The target was an Imm33 domain-containing immunity protein from Bacillota: MAATINSSYGACLVSKNIYNGKGKLKWCVREDSTRGVDNGWRFLSEIDSEEYLADSNNWCILAYESVIEIEPAVLAIYDMPVGTELTLMQEGKRKFFIDTNTGKEITLYK

The starting binder was a nanobody, numbered sequentially along its chain: QVQLVESGGGLVQVGGSLRLSCVVSGSIGDDYLLGWYRQAPGKRREMVADILSSGSTNYAGSVKGRFTISRDNAKKTSYLQMNNVKPEDTGVYYCRLLSDDDYWGQGTQVTVSS

Here is the predicted structure of the unmutated complex.
């Protein structure tokens, strides 16, 4: 019997375009989860159409640590509550999140 | 019941190579993430690499260019080829399978010595 040992960050759903490197991580949404290991985070790429995202085959389940390796900025948002909707912005080398609904830049701590 | 069994760990000299294997047994769906994690004494378990059923891979920065993850879907096996090993690669290496559920192996020790 394989041991079920939870990672400290859990699992999340990620657009395959992000994992494959075809699109940059752009939008982050934290939803209620009905599954045990799912932390509720959903990560969408800048190139994802509505049609693409409507197809469940275009999503993959990743450990949160895998997303951090792809886009380190998401480490800082892990603890934000269910209902959070963020847009990742970049001005030059500076990356930051705004609340997608209000447009306000959010303050992130390590 | 899903079980993961790691093998291939052991003692390896700095700069050497080692290949780890992880065999998945039991009933599991067709699409799952296979990964390798490691834990050094006194440190948290960290991601090393993972691979989707499509063959797409992701690596921790500390191992990129030195380690290669691969999988054989027909044999339900994941491999971690460790090249040019360093003292900081010492630790227990765990195979992970992530689907709707999260499964871990028991771990295999890798010790890098000079």

The site combined helical target residues (Tyr19, Asn20, Glu65, Ser66, Glu69, Ile70), strand residues (Ala11, Cys60 to Ala63) and a loop (Arg35 to Val37). The binder's CDR2 gathered around target Tyr19, while its CDR3 reached across the strands to the loop. All structures and binding outcomes here were computed, not measured. Each candidate was built on, and compared with, the best design so far, called the baseline.

## Candidate 1: D50T

Asp50, in the binder's CDR2, hydrogen-bonded to target Tyr19 and Ser66, and its backbone also bonded to Tyr19. With D50T, the binder was predicted to bind far worse, and the starting design remained the baseline. No reliable complex emerged. Threonine's branched, neutral side chain probably could not reproduce the carboxylate's bridge between the target hydroxyls.

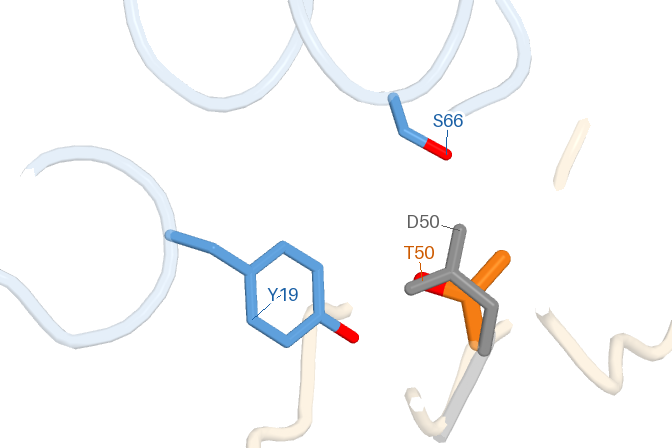
D50T overlaid on the baseline pose beside target Tyr19 and Ser66, with the old side chain gray, the new one orange and target residues blue. The close-ups each come from a single predicted structure, whose polar contacts are dashed; a bond that most other predictions lack is treated as absent in the text.

## Candidate 2: L52I and N58L

In CDR2, Leu52 lay against target Tyr19 and Cys60, while Asn58 touched Tyr19 and Ile70 and hydrogen-bonded to the Ser66 backbone. Together, L52I and N58L were predicted to improve binding, and both were kept. Ile52 retained the same partners. Leu58 packed against target Tyr19, Ser66, Glu69 and Ile70 and bonded to Tyr19 through its backbone, while binder Asp100 gained a backbone hydrogen bond with target Val37. Broader nonpolar coverage of the helices may have helped, though neither substitution was tested alone.

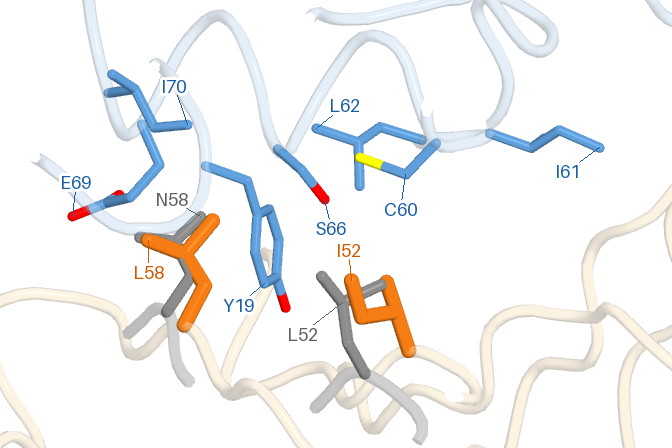
L52I and N58L among target Tyr19, Cys60, Ser66, Glu69 and Ile70.

## Candidate 3: L98I and D100Y

In CDR3, Leu98 rested on target Ala11, Leu62 and Ala63, and Asp100 paired backbone to backbone with Val37. The candidate carrying L98I and D100Y was predicted to bind better and became the baseline. Ile98 settled on target Ile61 and Ala63. Tyr100 preserved the Val37 bond, lay along Arg35 and Gly36, and hydrogen-bonded to the Gly36 backbone. Framework Met47 also reached target Glu69. A closer fit to either the strand or the loop could have accounted for the gain.

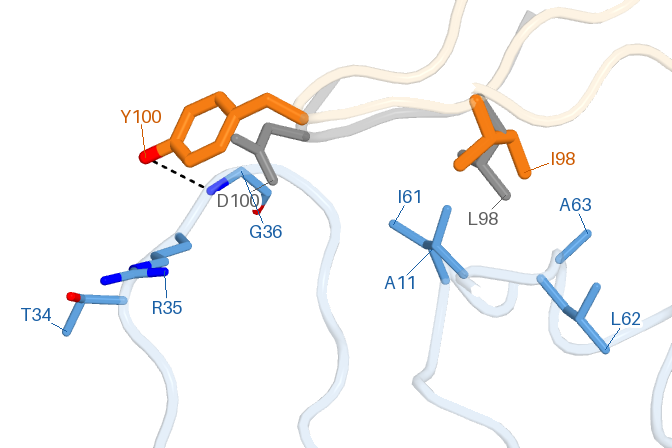
L98I and D100Y near target Arg35, Gly36, Ile61 and Ala63.

## Candidate 4: D50S and D101K

Binder Asp50 linked target Tyr19 and Ser66, whereas CDR3 Asp101 only grazed Gly36 and Val37. Combining D50S with D101K was predicted to impair binding severely, and both were dropped. The model gave no dependable pose. Serine was plausibly too short to maintain the link, although the charge reversal at 101 may have contributed.

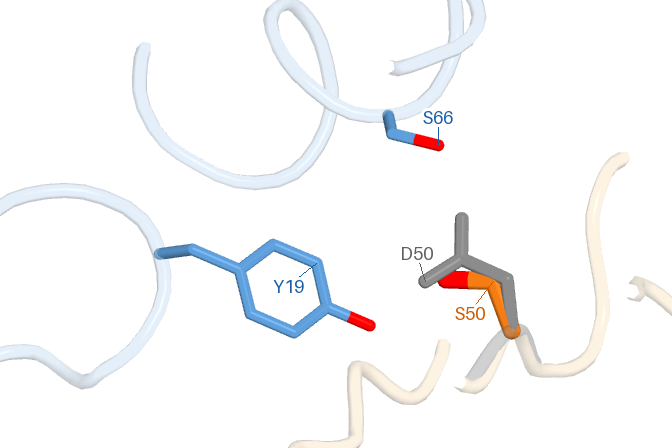
D50S overlaid on the baseline pose, with target Tyr19 and Ser66.

## Candidate 5: L58Q and I98L

Binder Leu58 covered target Tyr19, Ser66, Glu69 and Ile70, and Ile98 sat on Ile61 and Ala63. With L58Q and the reversion I98L, the design was predicted to bind worse, so the baseline stood. Gln58 no longer packed on Ser66 or Glu69, and Leu98 returned to its earlier partners. Binder Tyr100 picked up target Asp38 and Ile61. A polar amide may have covered the helix less well than leucine, but the reversion could share the blame.

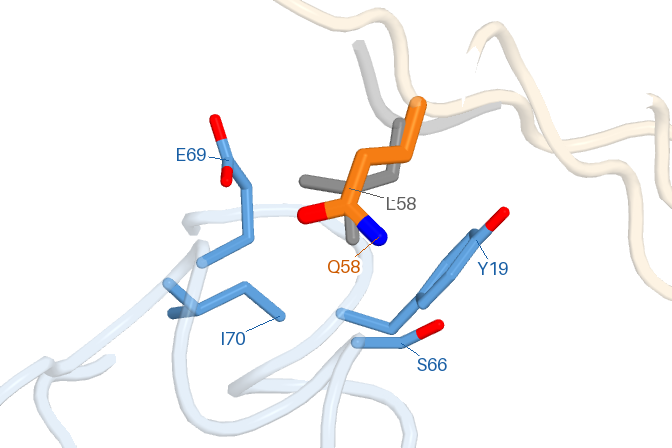
L58Q facing target Tyr19, Ser66, Glu69 and Ile70.

## Candidate 6: I52W and T57W

Binder Ile52 contacted target Tyr19 and Cys60, while Thr57 hardly reached Tyr19. Introducing I52W and T57W gave a candidate predicted to bind far worse, and it was set aside. Its placement on the target was uncertain. The large indole rings may have crowded the close approach of CDR2 to Tyr19.

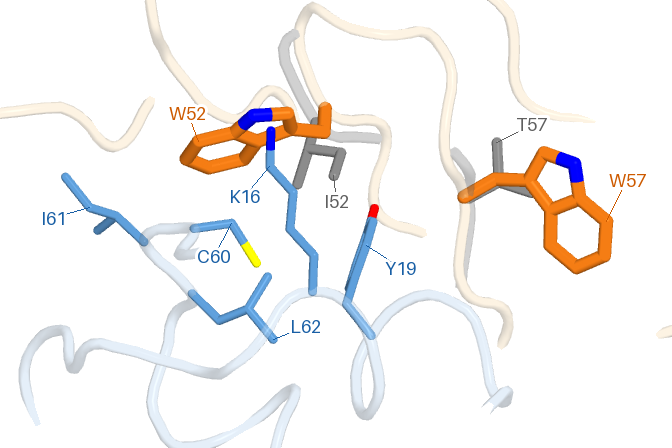
I52W and T57W near target Lys16, Tyr19 and Cys60.

## Candidate 7: L58I and Y59F

Binder Leu58 spanned the target helices, and its neighbor Tyr59 brushed Glu69. The conservative pair L58I and Y59F was predicted to impair binding greatly and was not retained. Ile58 lost both the packing on target Ser66 and the backbone bond to Tyr19, while Phe59 stayed peripheral. Branching closer to the backbone probably fitted position 58 poorly, though the lost hydroxyl at 59 could also have mattered.

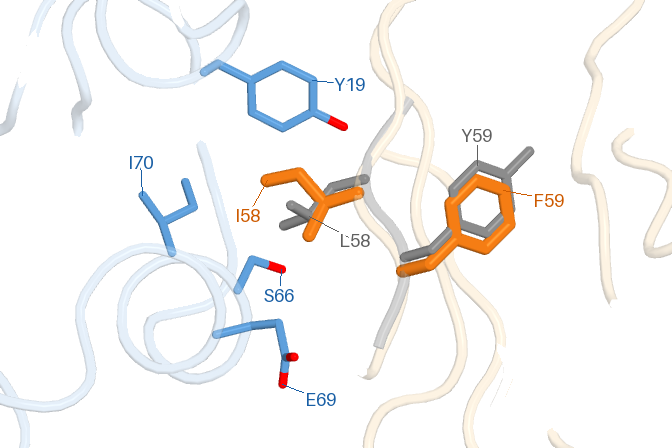
L58I and Y59F beside target Tyr19, Ser66, Glu69 and Ile70.

## Candidate 8: D50Q

D50Q replaced the binder aspartate that bridged target Tyr19 and Ser66. The candidate was predicted to bind much worse, leaving the baseline unchanged. No convincing pose was found. Glutamine can form hydrogen bonds, but it is longer and uncharged, which suggested that polarity alone was insufficient here.

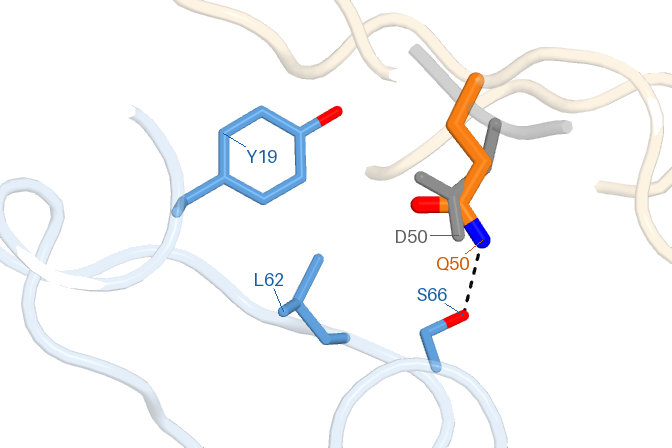
D50Q with target Tyr19, Leu62 and Ser66.

## Candidate 9: T57G

Thr57, in CDR2, made only glancing contact with target Tyr19. Removing its side chain through T57G was predicted to improve binding, and the substitution joined the baseline. Gly57 was just as marginal at the interface, so contacts did not explain the gain. Glycine's backbone freedom may have eased the fit of the neighboring binder residues.

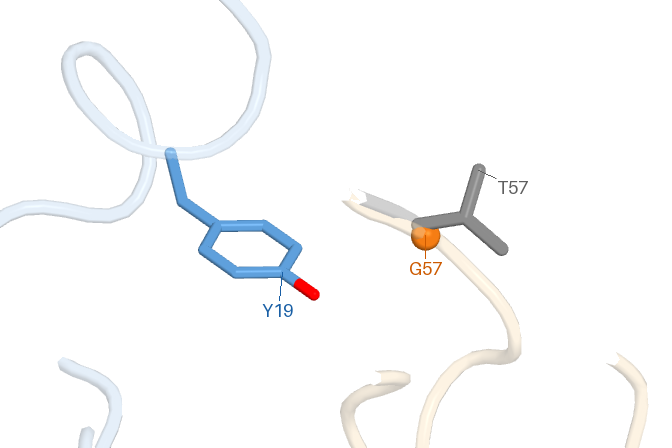
T57G beside target Tyr19.

## Candidate 10: S56F and I98Y

Ser56, in CDR2, lay against target Tyr19, bonded to it through the backbone, and hydrogen-bonded to Asn20. Binder Ile98 rested on target Ala11, Ile61 and Ala63. With S56F and I98Y, the design was predicted to bind far worse, and neither was kept. The complex could not be modelled with confidence. Phenylalanine lacked the hydroxyl for Asn20, and either ring may have been too bulky for its place.

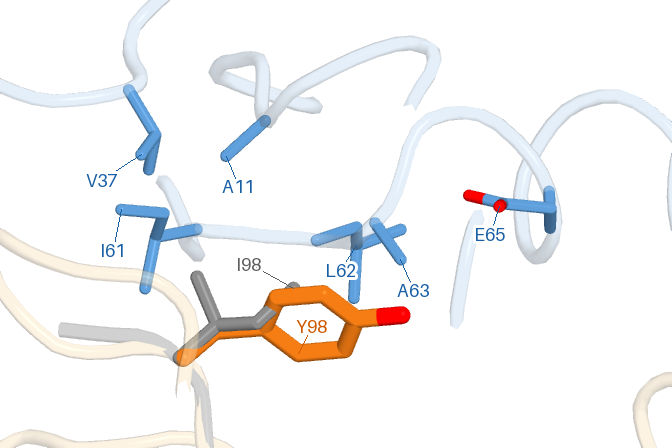
I98Y overlaid on the baseline pose, near target Ala11, Ile61, Leu62 and Ala63.

## Candidate 11: Y59H and Y100V

Binder Tyr59 skimmed target Glu69, while Tyr100 lay on Arg35 and held the backbone bond with Val37. The substitutions Y59H and Y100V were predicted to improve binding and were carried forward. His59 remained at the edge. Val100 gave up Arg35 but kept the Val37 bond, and binder Met47 gained contact with target Ser66. The ring at 100 thus appeared dispensable. Valine's preference for an extended backbone might have supported the bond, but the source of the gain was unresolved.

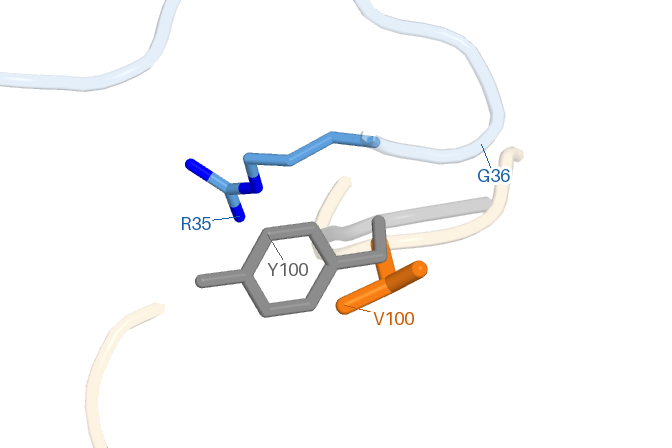
Y100V next to target Arg35 and Gly36.

## Candidate 12: I51T and S99L

Ile51 in CDR2 scarcely touched target Tyr19, and Ser99 in CDR3 was similarly slight in its contact with Val37 and Ile61. The candidate with I51T and S99L was predicted to bind worse and was discarded. Thr51 formed a backbone bond to Tyr19, but binder Ser56 lost its own, and Met47 left target Ser66. Leu99 found little to pack against. A small displacement of CDR2 may have cost more than it gained.

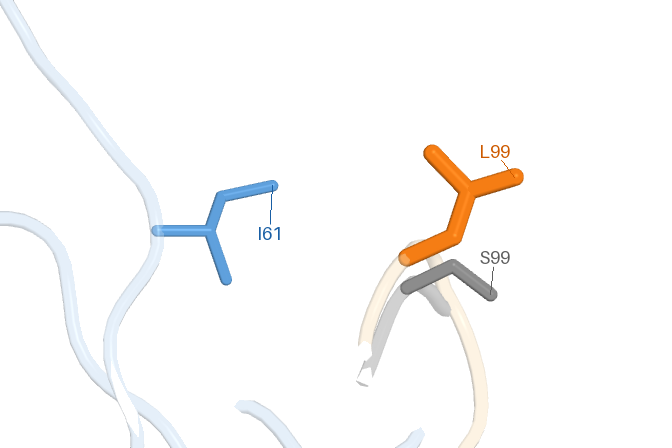
S99L near target Ile61.

## Candidate 13: S99G and D101E

Binder Ser99 grazed target Val37 and Ile61, and Asp101 grazed Val37. With S99G and D101E, the design was predicted to bind about as well as the baseline, which stayed in place. Both new residues remained marginal. Binder Ile98 gained target Val37 while Met47 lost Ser66, consistent with small, offsetting adjustments around tolerant positions.

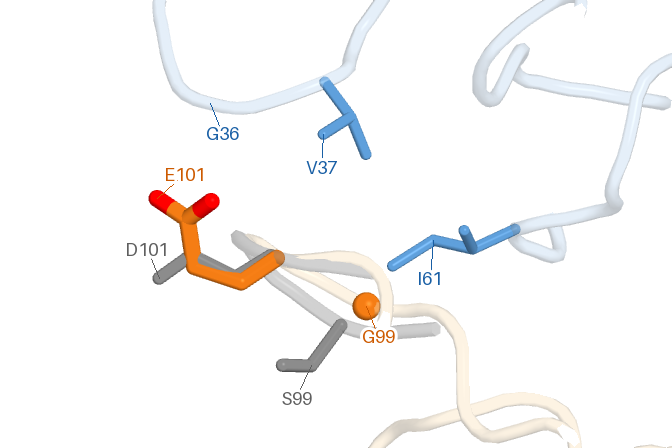
S99G and D101E near target Gly36, Val37 and Ile61.

## Candidate 14: L58H and D102M

Binder Leu58 covered the helical patch beside target Tyr19, and CDR3 Asp102 leaned on Val37. Together, L58H and D102M were predicted to impair binding sharply, and both were dropped. His58 lost target Ser66 and Glu69, and binder Leu33 lost Ala63. Met102 added target Gly10, and binder Tyr37 gained a hydrogen bond to Glu65. The flat, polar imidazole probably replaced leucine poorly, though the effect of Met102 could not be separated.

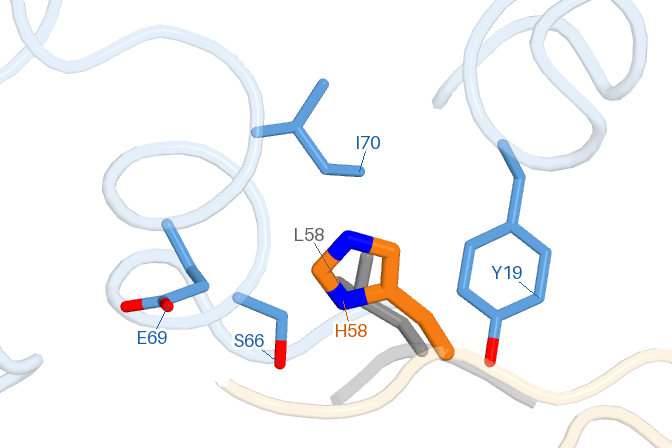
L58H facing target Tyr19, Ser66, Glu69 and Ile70.

## Candidate 15: S56L and L58F

Binder Ser56 hydrogen-bonded to target Tyr19 and Asn20, and Leu58 packed from Tyr19 across to Ser66, Glu69 and Ile70. The more hydrophobic candidate bearing S56L and L58F was predicted to bind worse, so the baseline held. Leu56 touched Tyr19 and Asn20 but bonded to neither, and Phe58 missed Ser66. Added nonpolar surface apparently did not repay the lost hydrogen bonds and altered fit.

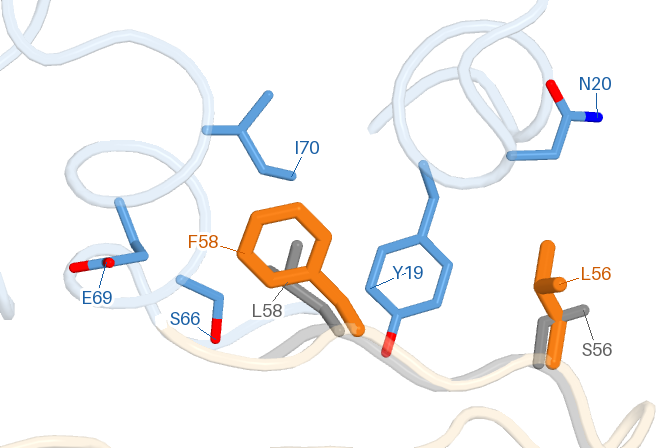
S56L and L58F with target Tyr19, Asn20, Ser66, Glu69 and Ile70.

## Candidate 16: D50E and I98T

Binder Asp50 joined target Tyr19 to Ser66, and Ile98 covered Ile61 and Ala63. The pair D50E and I98T was predicted to impair binding severely and was not adopted. No trustworthy pose resulted. Glutamate kept the charge but may have overreached the hydroxyls, while threonine offered the strand less nonpolar surface.

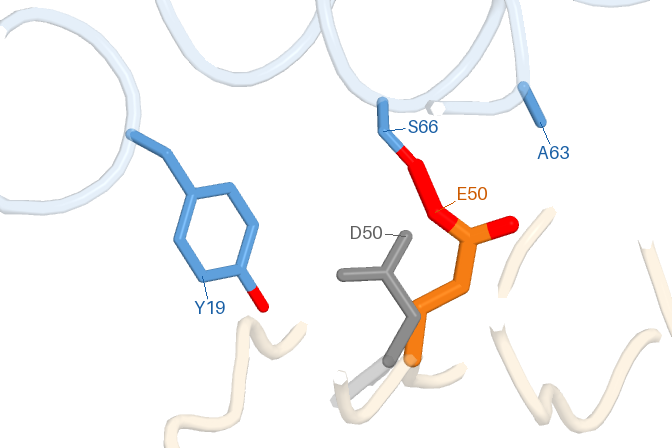
D50E beside target Tyr19, Ala63 and Ser66.

## Candidate 17: D50E and R96K

Here D50E, at the bridge between target Tyr19 and Ser66, accompanied R96K in CDR3, where Arg96 formed a salt bridge with target Glu65. Although both charges were conserved, the candidate was predicted to bind far worse and was set aside. Again the pose was uncertain. The shared Glu50 pointed to side-chain length as the problem, leaving the effect of Lys96 unknown.

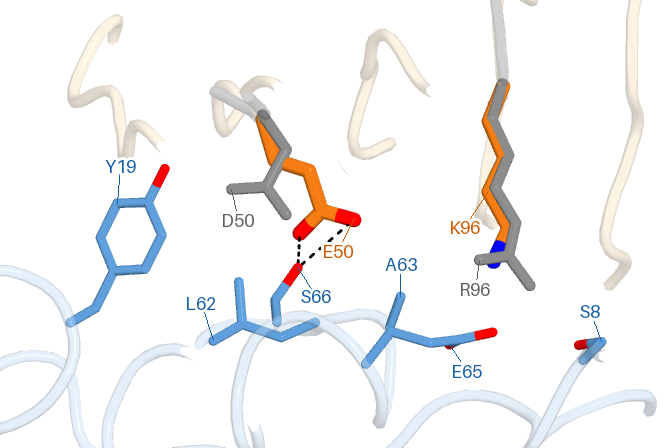
D50E and R96K with target Tyr19, Glu65 and Ser66.

## Candidate 18: L58S

L58S shortened the binder side chain that lay across target Tyr19, Ser66, Glu69 and Ile70. On its own, it was predicted to impair binding greatly, and leucine was retained. Ser58 kept only its contacts with Tyr19. Binder Leu33 also lost target Ala63, and Met47 lost Ser66, suggesting that leucine both covered the helix and steadied the wider interface.

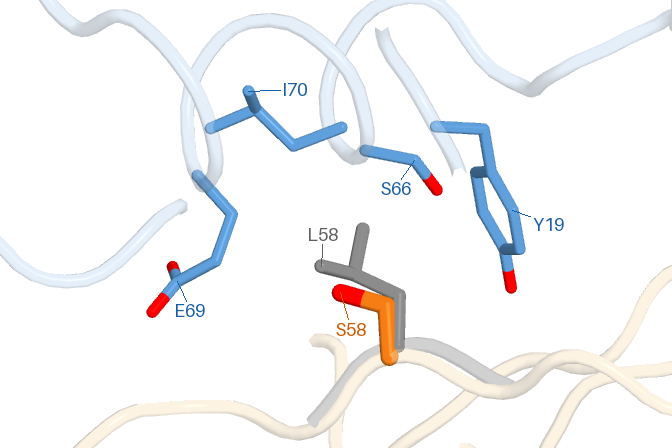
L58S opposite target Tyr19, Ser66, Glu69 and Ile70.

## Candidate 19: I52F

Binder Ile52 nestled against target Tyr19 and Cys60. The I52F candidate was predicted to bind worse and did not replace the baseline. Phe52 reached further, to target Lys16 and Ile61, but binder Leu58 lost its backbone bond to Tyr19 and Met47 lost Ser66. The ring probably won its new contacts by pushing CDR2 out of position.

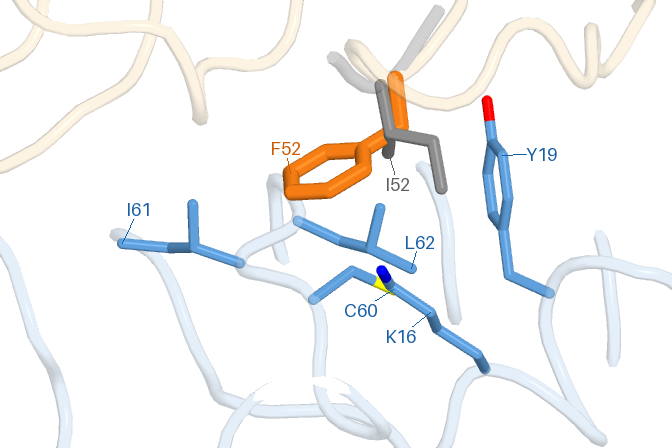
I52F among target Lys16, Tyr19, Cys60 and Ile61.

## The best design and the target's preferences

The best design was candidate 11, which was predicted to bind far better than the start, in a confidently modelled complex. It differed by L52I, T57G, N58L, Y59H, L98I and D100V.

Its sequence was: QVQLVESGGGLVQVGGSLRLSCVVSGSIGDDYLLGWYRQAPGKRREMVADIISSGSGLHAGSVKGRFTISRDNAKKTSYLQMNNVKPEDTGVYYCRLISVDDYWGQGTQVTVSS

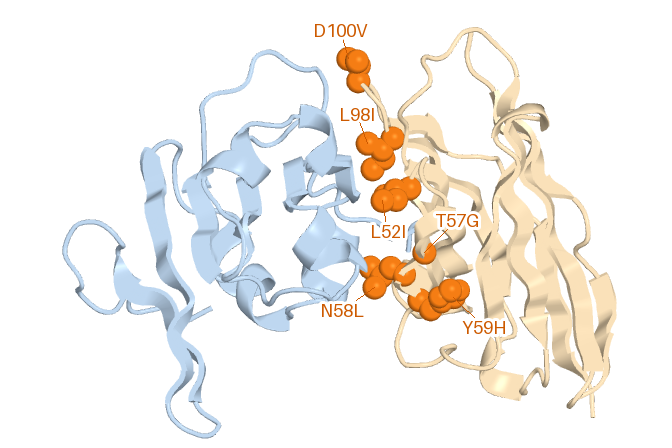
The final complex, with the target pale blue, the binder pale orange and the substituted side chains as orange spheres.

The predictions favored a closely fitted CDR2 around target Tyr19. Binder position 50 called for aspartate to bridge Tyr19 and Ser66, and no replacement gave a reliable pose. Position 58 called for leucine, since every alternative tried in its place lost the packing on target Ser66. A medium aliphatic residue suited position 52 and glycine suited 57, while serine at 56 preserved the hydrogen bond to target Asn20.

In CDR3, the favored designs placed isoleucine at 98 on target Ile61 and Ala63 and kept the backbone of residue 100 bonded to Val37, with valine sufficient there. The final design also had a salt bridge from Arg96 to target Glu65, though its value was never isolated. The predictions argued against changing Asp50, against polar, small or differently shaped residues at 58, and against aromatic bulk at 52. Evidence against large residues at 56, 57 and 98 came only from paired substitutions.